# A Minibinder Against a Bacterial Transglycosylase SLT Domain

The surface covered by the binder was largely helical, with neighbouring loops at its edges, and it mixed nonpolar side chains with charged and polar ones. It belonged to a bacterial transglycosylase SLT domain-containing protein. All structures and binding outcomes described here were computed by a model, and none was measured experimentally.

Target sequence: MPGSQFKDNGGSVKGHTYTNIYDRYFQVSALEFFYEILPWQWFKAQGIAESSLNPEAVSPVGAFGIMQLMPGTEMDMAKKLGTVPSPLPHTNIRFGIAYDRQCWNIWKKESGIERIRFMLGSYNAGPGHIIEAQKIAALANLPTDKWQSITMALPEVTGRHSKETIDYVARIERLYEQLTTREKTA

Starting binder, 70 residues: DDEAEEREFRRTARDPRRESFERIVSLYQLIQMAKERGGDEDLLEVAREASEELRGDNETLGRILRERLR

In the starting model, the binder's helix 2 laid F21, V25 and Y28 around the target's V28, while its Q29 met the target's R24. From the preceding loop, the binder's E19 hydrogen bonded to the target's H90. Helix 4 placed L61, I64 and R68 around the target's L31, with R68 also forming a salt bridge to the target's E36.

Each trial made a pair of edits to the running best, initially the starting design, and was compared with it. Edited positions always refer to the binder.

## Helices 2 and 4 and their loops

Trial 1 changed E to L at position 19 and Y to Q at position 28. Predicted binding was greatly reduced. The model could not place this variant reliably, so its new contacts were unknown. Leucine could not replace the hydrogen bond to the target's H90, and glutamine lacked the ring that had rested against the target's Q27, V28 and L31. Either loss could have been responsible.

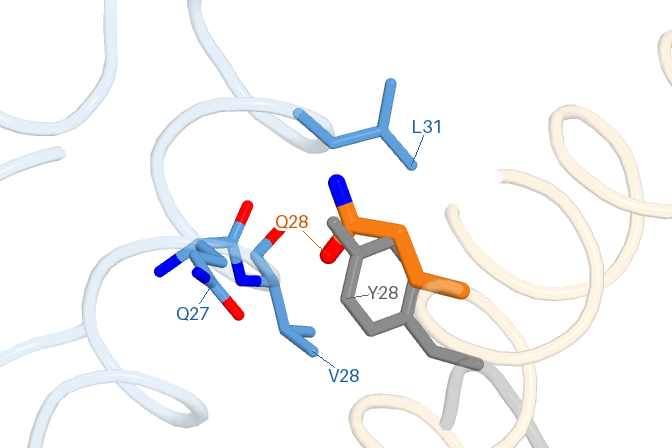
Y to Q at position 28 beside the target's Q27, V28 and L31, with the old side chain gray, the new one orange and target residues blue. Here and below, any dashes link polar atoms that lie close in one sampled model; the text follows the consensus of the predictions, so the two can differ.

Trial 2 combined Y to R at position 28 with Q to N at position 29, and was predicted to impair binding severely. Again no dependable binding mode emerged. Arginine brought a charge to a position facing the target's nonpolar V28 and L31, while the shorter asparagine may have reached the target's R24 less well.

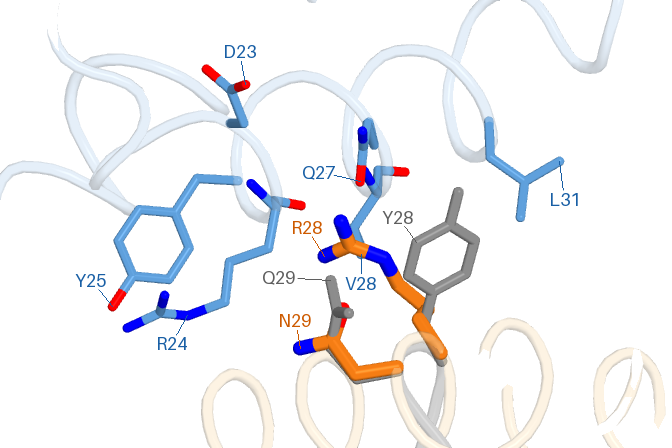
Y to R at position 28 and Q to N at position 29, overlaid on the earlier pose near the target's R24, Q27, V28 and L31.

Trial 3, F to D at position 21 with N to A at position 58, gave a far poorer predicted binder. Its placement was uncertain. The binder's F21 had lain against the target's V28, H90 and R94, whereas N58, in a loop, had only grazed the target's E32 and R94. Exchanging a broad ring for a small carboxylate seemed the likelier cause, although the pairing left this unproven.

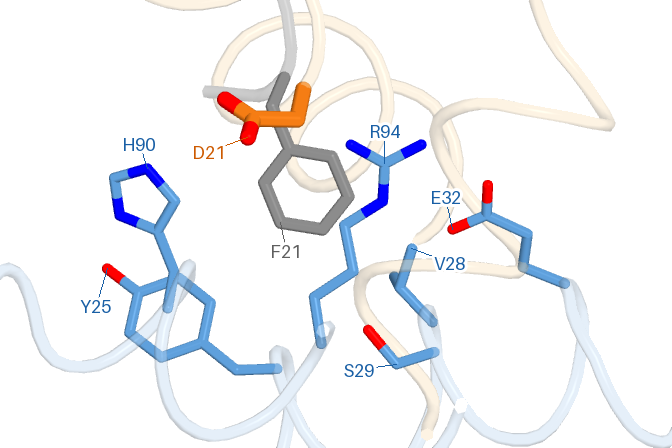
F to D at position 21, overlaid on the earlier pose among the target's V28, H90 and R94.

In trial 4, E to S at position 19 and V to F at position 25 were predicted to be very damaging. The model found no convincing arrangement for the complex. The compact valine had fitted against the target's R24, Y25 and V28, where a phenyl ring may have been too bulky. Serine was also probably too short to reach the target's H90.

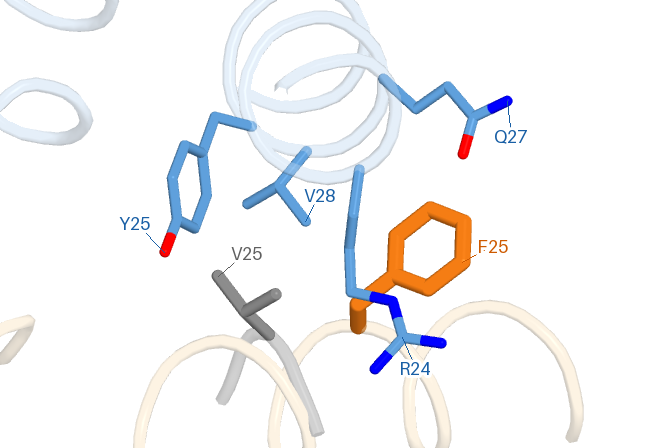
V to F at position 25 near the target's R24, Y25 and V28.

Trial 5 introduced E to K at position 22 and L to K at position 61. Predicted binding fell sharply, and the binder's position became unclear. Its E22 had only brushed the target's H90, but L61 had covered the target's V28, L31 and E32. Although lysine might in principle pair with that glutamate, burying its charge beside the nonpolar residues would probably have been costly.

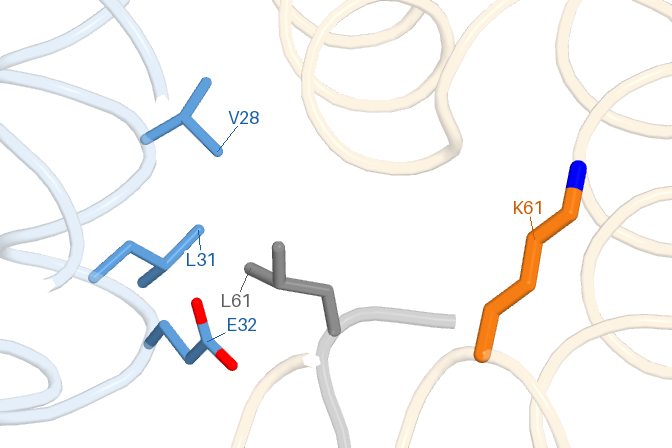
L to K at position 61, overlaid on the earlier pose beside the target's V28, L31 and E32.

Trial 6 paired N to L at position 58 with L to I at position 61, and was also predicted to impair binding greatly. No reliable complex was available to explain why. Leucine removed a polar group near the target's charged E32 and R94, while isoleucine kept position 61 nonpolar but moved its branch nearer the backbone. The starting design remained the running best.

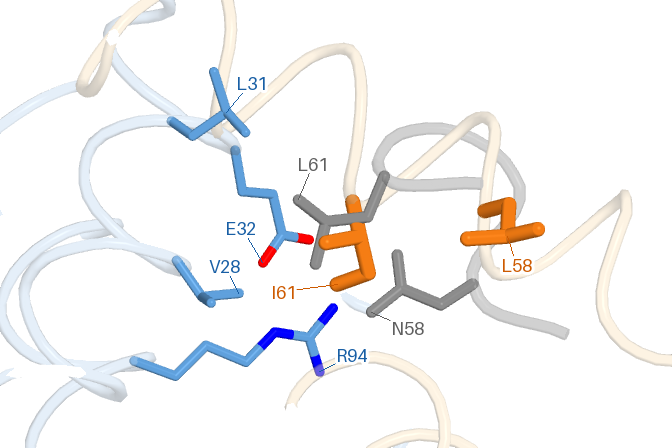
L to I at position 61 and N to L at position 58, overlaid on the earlier pose near the target's V28, L31, E32 and R94.

## The binder's amino end and the target's R24

Trial 7 changed D to S at position 1 and Q to M at position 29. Predicted binding improved, and both edits were carried forward. Position 1 had no lasting contact with the target before or after. Methionine, like glutamine, lay against the target's R24, and its flexible, nonpolar chain may have better suited the hydrocarbon stem of arginine. This pointed to position 29 without isolating it.

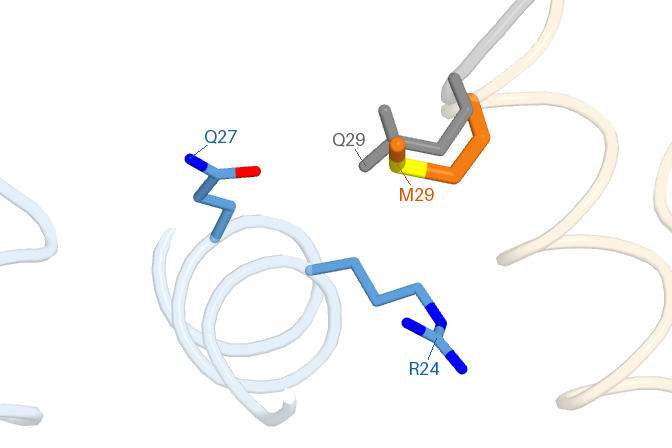
Q to M at position 29 near the target's R24 and Q27.

Trial 8, F to Y at position 9 with A to V at position 13, was predicted to be advantageous and became the running best. Both positions lay in helix 1. The ring at position 9 stayed against the target's R24, now with an added hydroxyl, and position 13 remained without steady target contact. Aromatic rings often associate well with arginine, but the unchanged contacts did not explain the gain.

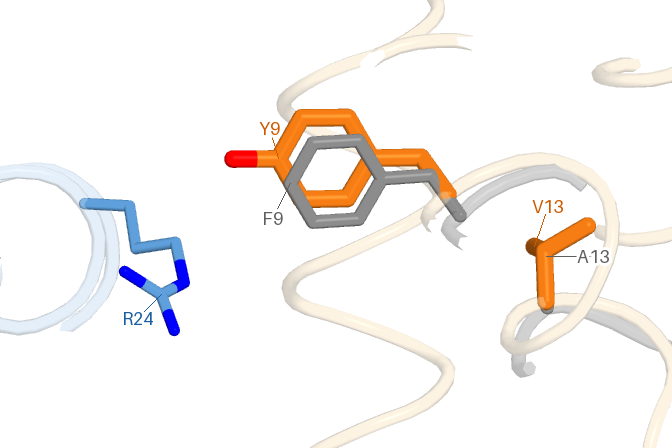
F to Y at position 9 and A to V at position 13, with the target's R24.

## Around the target's R24, V28 and H90

Trial 9 made the edits V to L at position 25 and L to I at position 61. They were predicted to be tolerated, with essentially no change, and were not retained. Isoleucine kept the contacts of L61. Leucine at position 25 still met the target's Y25 and V28, but traded R24 for H90. The binder's E19 and F21 both lost contact with that histidine, while its Y28 gained a hydrogen bond to the target's Q27.

The tolerance of isoleucine here cast suspicion on the position 58 edit in trial 6, though the surrounding sequence differed.

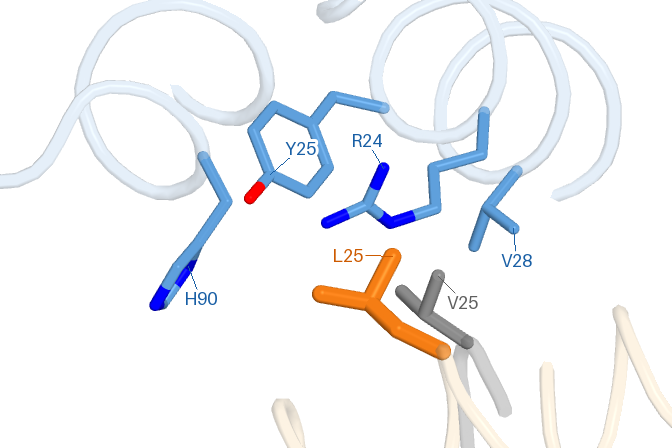
V to L at position 25 among the target's R24, Y25, V28 and H90.

Trial 10 changed Y to D at position 9 and M to D at position 29, producing a poorer predicted binder. Each aspartate formed a salt bridge with the target's R24, D29 also stayed against its side chain, and the binder's Y28 gained a hydrogen bond to the target's Q27. These additions apparently did not repay the loss of the ring and the methionine. Exposed salt bridges often contribute little because water competes for both charges.

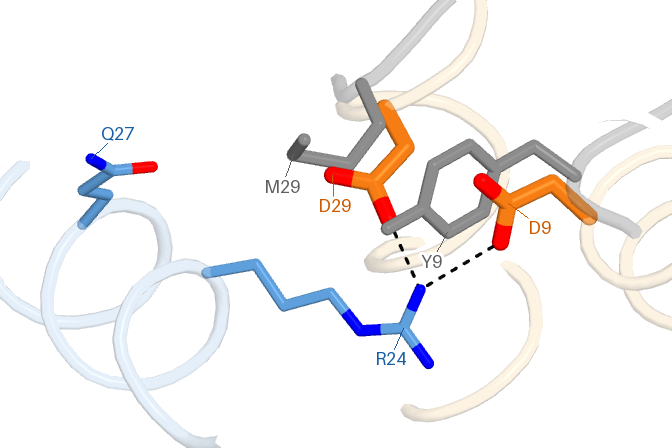
M to D at position 29 and Y to D at position 9 near the target's R24 and Q27.

With F to A at position 21 and L to F at position 61, trial 11 was predicted to be severely damaging. The model could not settle on a placement. Alanine removed the ring that had spanned the target's V28, H90 and R94, and phenylalanine may have crowded a site that accommodated leucine or isoleucine.

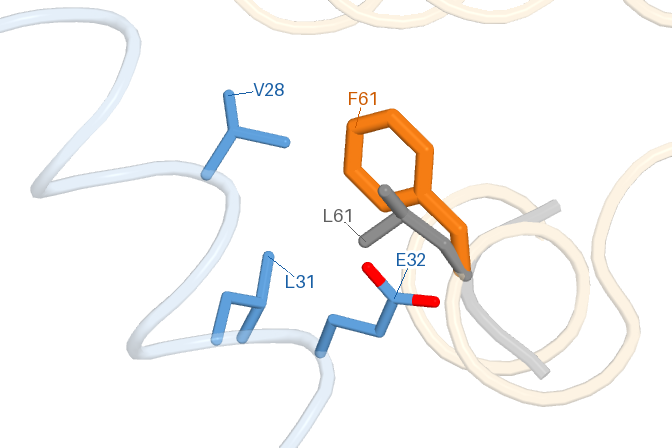
L to F at position 61, overlaid on the earlier pose beside the target's V28, L31 and E32.

Trial 12 combined F to Y at position 21 with Y to W at position 28. Predicted binding was greatly reduced. The binder's Y21 kept the old contacts and added a hydrogen bond to the target's S29, while W28 kept the target's V28 and L31 but lost Q27. Such modest differences hardly explained so large a drop, though the larger side chains may have fitted less comfortably.

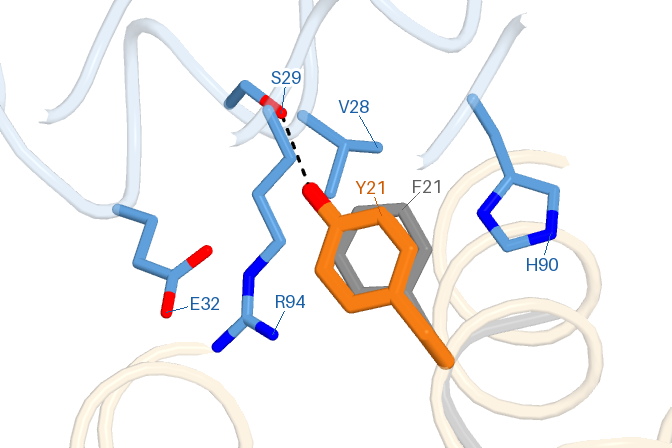
F to Y at position 21 near the target's V28, S29, H90 and R94.

Trial 13, E to S at position 19 with Y to F at position 28, was predicted to impair binding. Phenylalanine preserved the contacts with the target's Q27, V28 and L31, but serine lost the hydrogen bond to the target's H90. That bond had also vanished in trial 9 without a net penalty, so the missing tyrosine hydroxyl could not be dismissed as a cause.

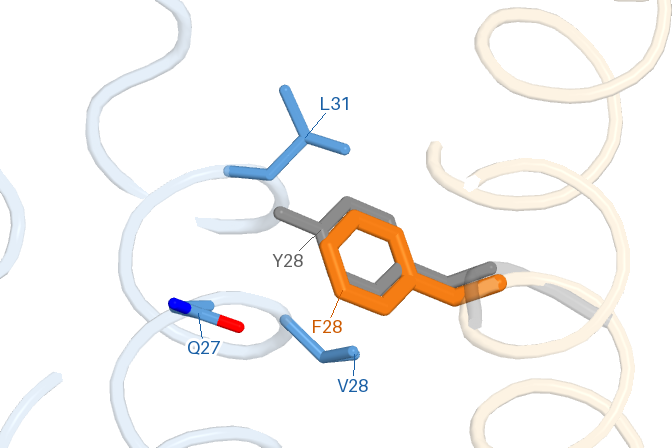
Y to F at position 28 beside the target's Q27, V28 and L31.

Trial 14 introduced E to R at position 22 and M to A at position 29, and gave a much poorer predicted binder. In the running best, E22 lay against the target's H90, as did the new arginine. Alanine still touched the target's R24, but the binder's V25 no longer did. Thinner coverage of R24, the charge reversal, or both may have caused the decline.

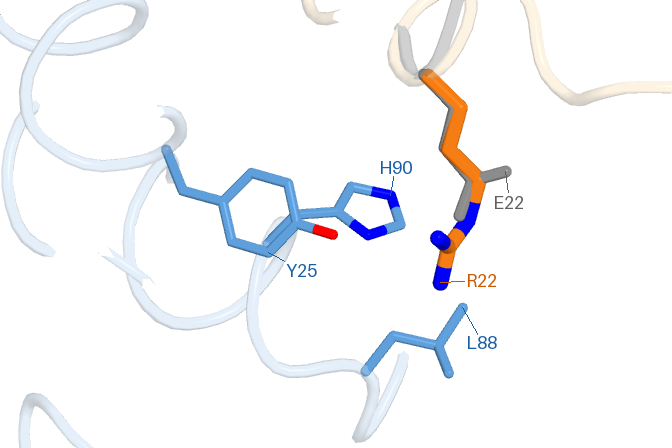
E to R at position 22 near the target's Y25, L88 and H90.

## Helix 4 beside the target's L31 and E32

Trial 15 changed T to V at position 60 and L to F at position 65. The pair was predicted to improve binding and became the running best. Threonine had only skimmed the target's E32 and Y35, whereas valine sat firmly against E32. Replacing a hydroxyl with a methyl group may have suited the hydrocarbon part of that glutamate. Position 65 touched the target's L31 only lightly before and after, although F65 might have contributed through the binder's own packing.

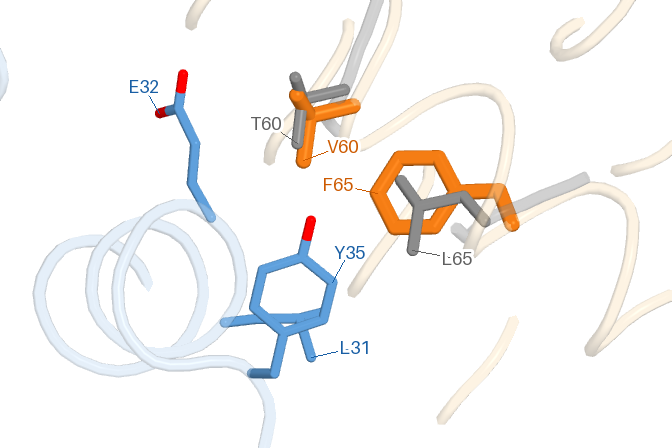
T to V at position 60 and L to F at position 65 near the target's L31, E32 and Y35.

## The periphery and the helix 2 face

Trial 16 made two edits in helix 3, D to E at position 42 and E to R at position 52. Predicted binding was essentially unchanged, and neither was kept. Neither position had steady contact with the target in either form, which probably explained why even a charge reversal mattered little.

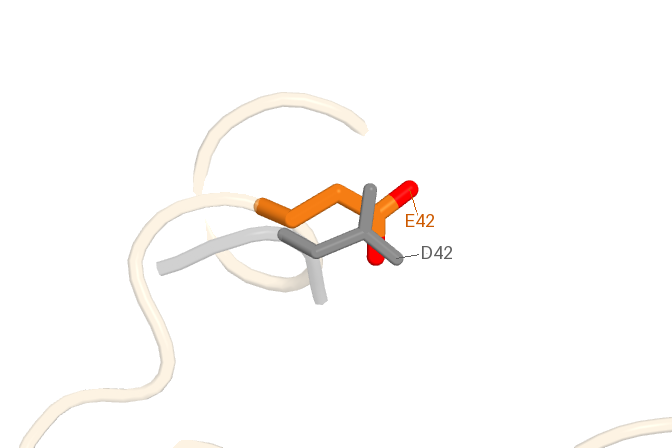
D to E at position 42, with no target residue close enough to be drawn.

In trial 17, D to E at position 2 and E to R at position 53 were predicted to be tolerated, leaving the running best in place. These positions, in helices 1 and 3, likewise formed no persistent target contacts before or after.

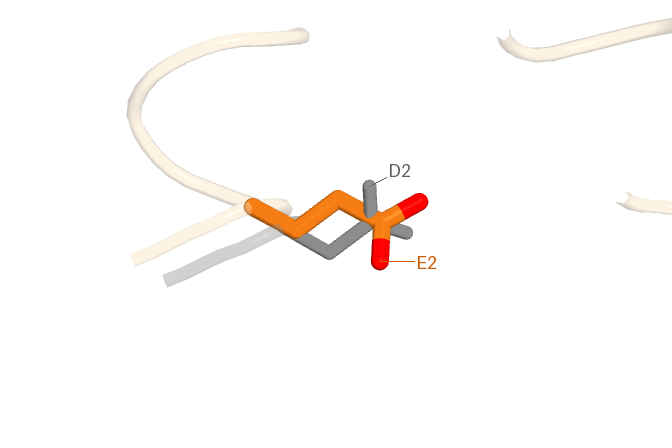
D to E at position 2, with no target residue within drawing range.

Trial 18 paired E to D at position 19 with Y to I at position 28. Predicted binding dropped steeply, and the variant could not be placed with confidence. Aspartate kept the charge but shortened the reach toward the target's H90. Isoleucine was nonpolar but lacked the flat ring that had covered the target's Q27, V28 and L31.

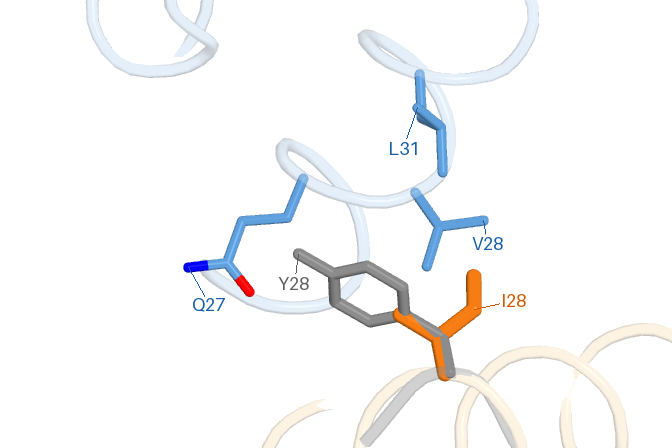
Y to I at position 28, overlaid on the earlier pose beside the target's Q27, V28 and L31.

## The complex as a whole

The overall best was the design from trial 15, a far better predicted binder than the start, with a confidently modelled interface. It carried S1, Y9, V13, M29, V60 and F65.

Final binder: SDEAEEREYRRTVRDPRRESFERIVSLYMLIQMAKERGGDEDLLEVAREASEELRGDNEVLGRIFRERLR

In this model, the binder's E22 hydrogen bonded to the target's Y25, and its N58 to the target's E32. The binder's R68 still lay against the target's L31, but its initial salt bridge was absent.

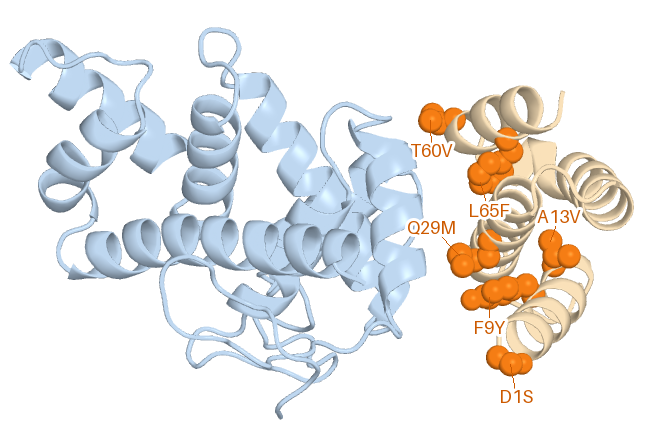
The final complex, with the target pale blue, the binder pale orange and side chains that differ from the start shown as orange spheres.

## What this target wants from a binder

The predictions favored close-fitting coverage of the target's V28 and L31, supplied by the binder's F21, V25, Y28 and L61 and extended by I64 and R68. Phenylalanine at position 21 and tyrosine at position 28 were preferred, since every variant replacing either fared worse, even with another aromatic. Positions 25 and 61 suited aliphatic side chains, with leucine and isoleucine, respectively, tolerated together.

Around this centre, the predictions favored uncharged side chains against the target's charged ones: Y9 and M29 on its R24, and V60 on its E32. They also favored keeping the binder's polar E19, E22 and N58 near the target's H90, Y25 and E32.

The changes to avoid, according to the predictions, were charges or larger rings in the centre, shorter side chains at positions 19 and 29, and aspartates placed against the target's R24 at the expense of packing. Because every edit was tested with a partner, these preferences for individual positions remained inferences.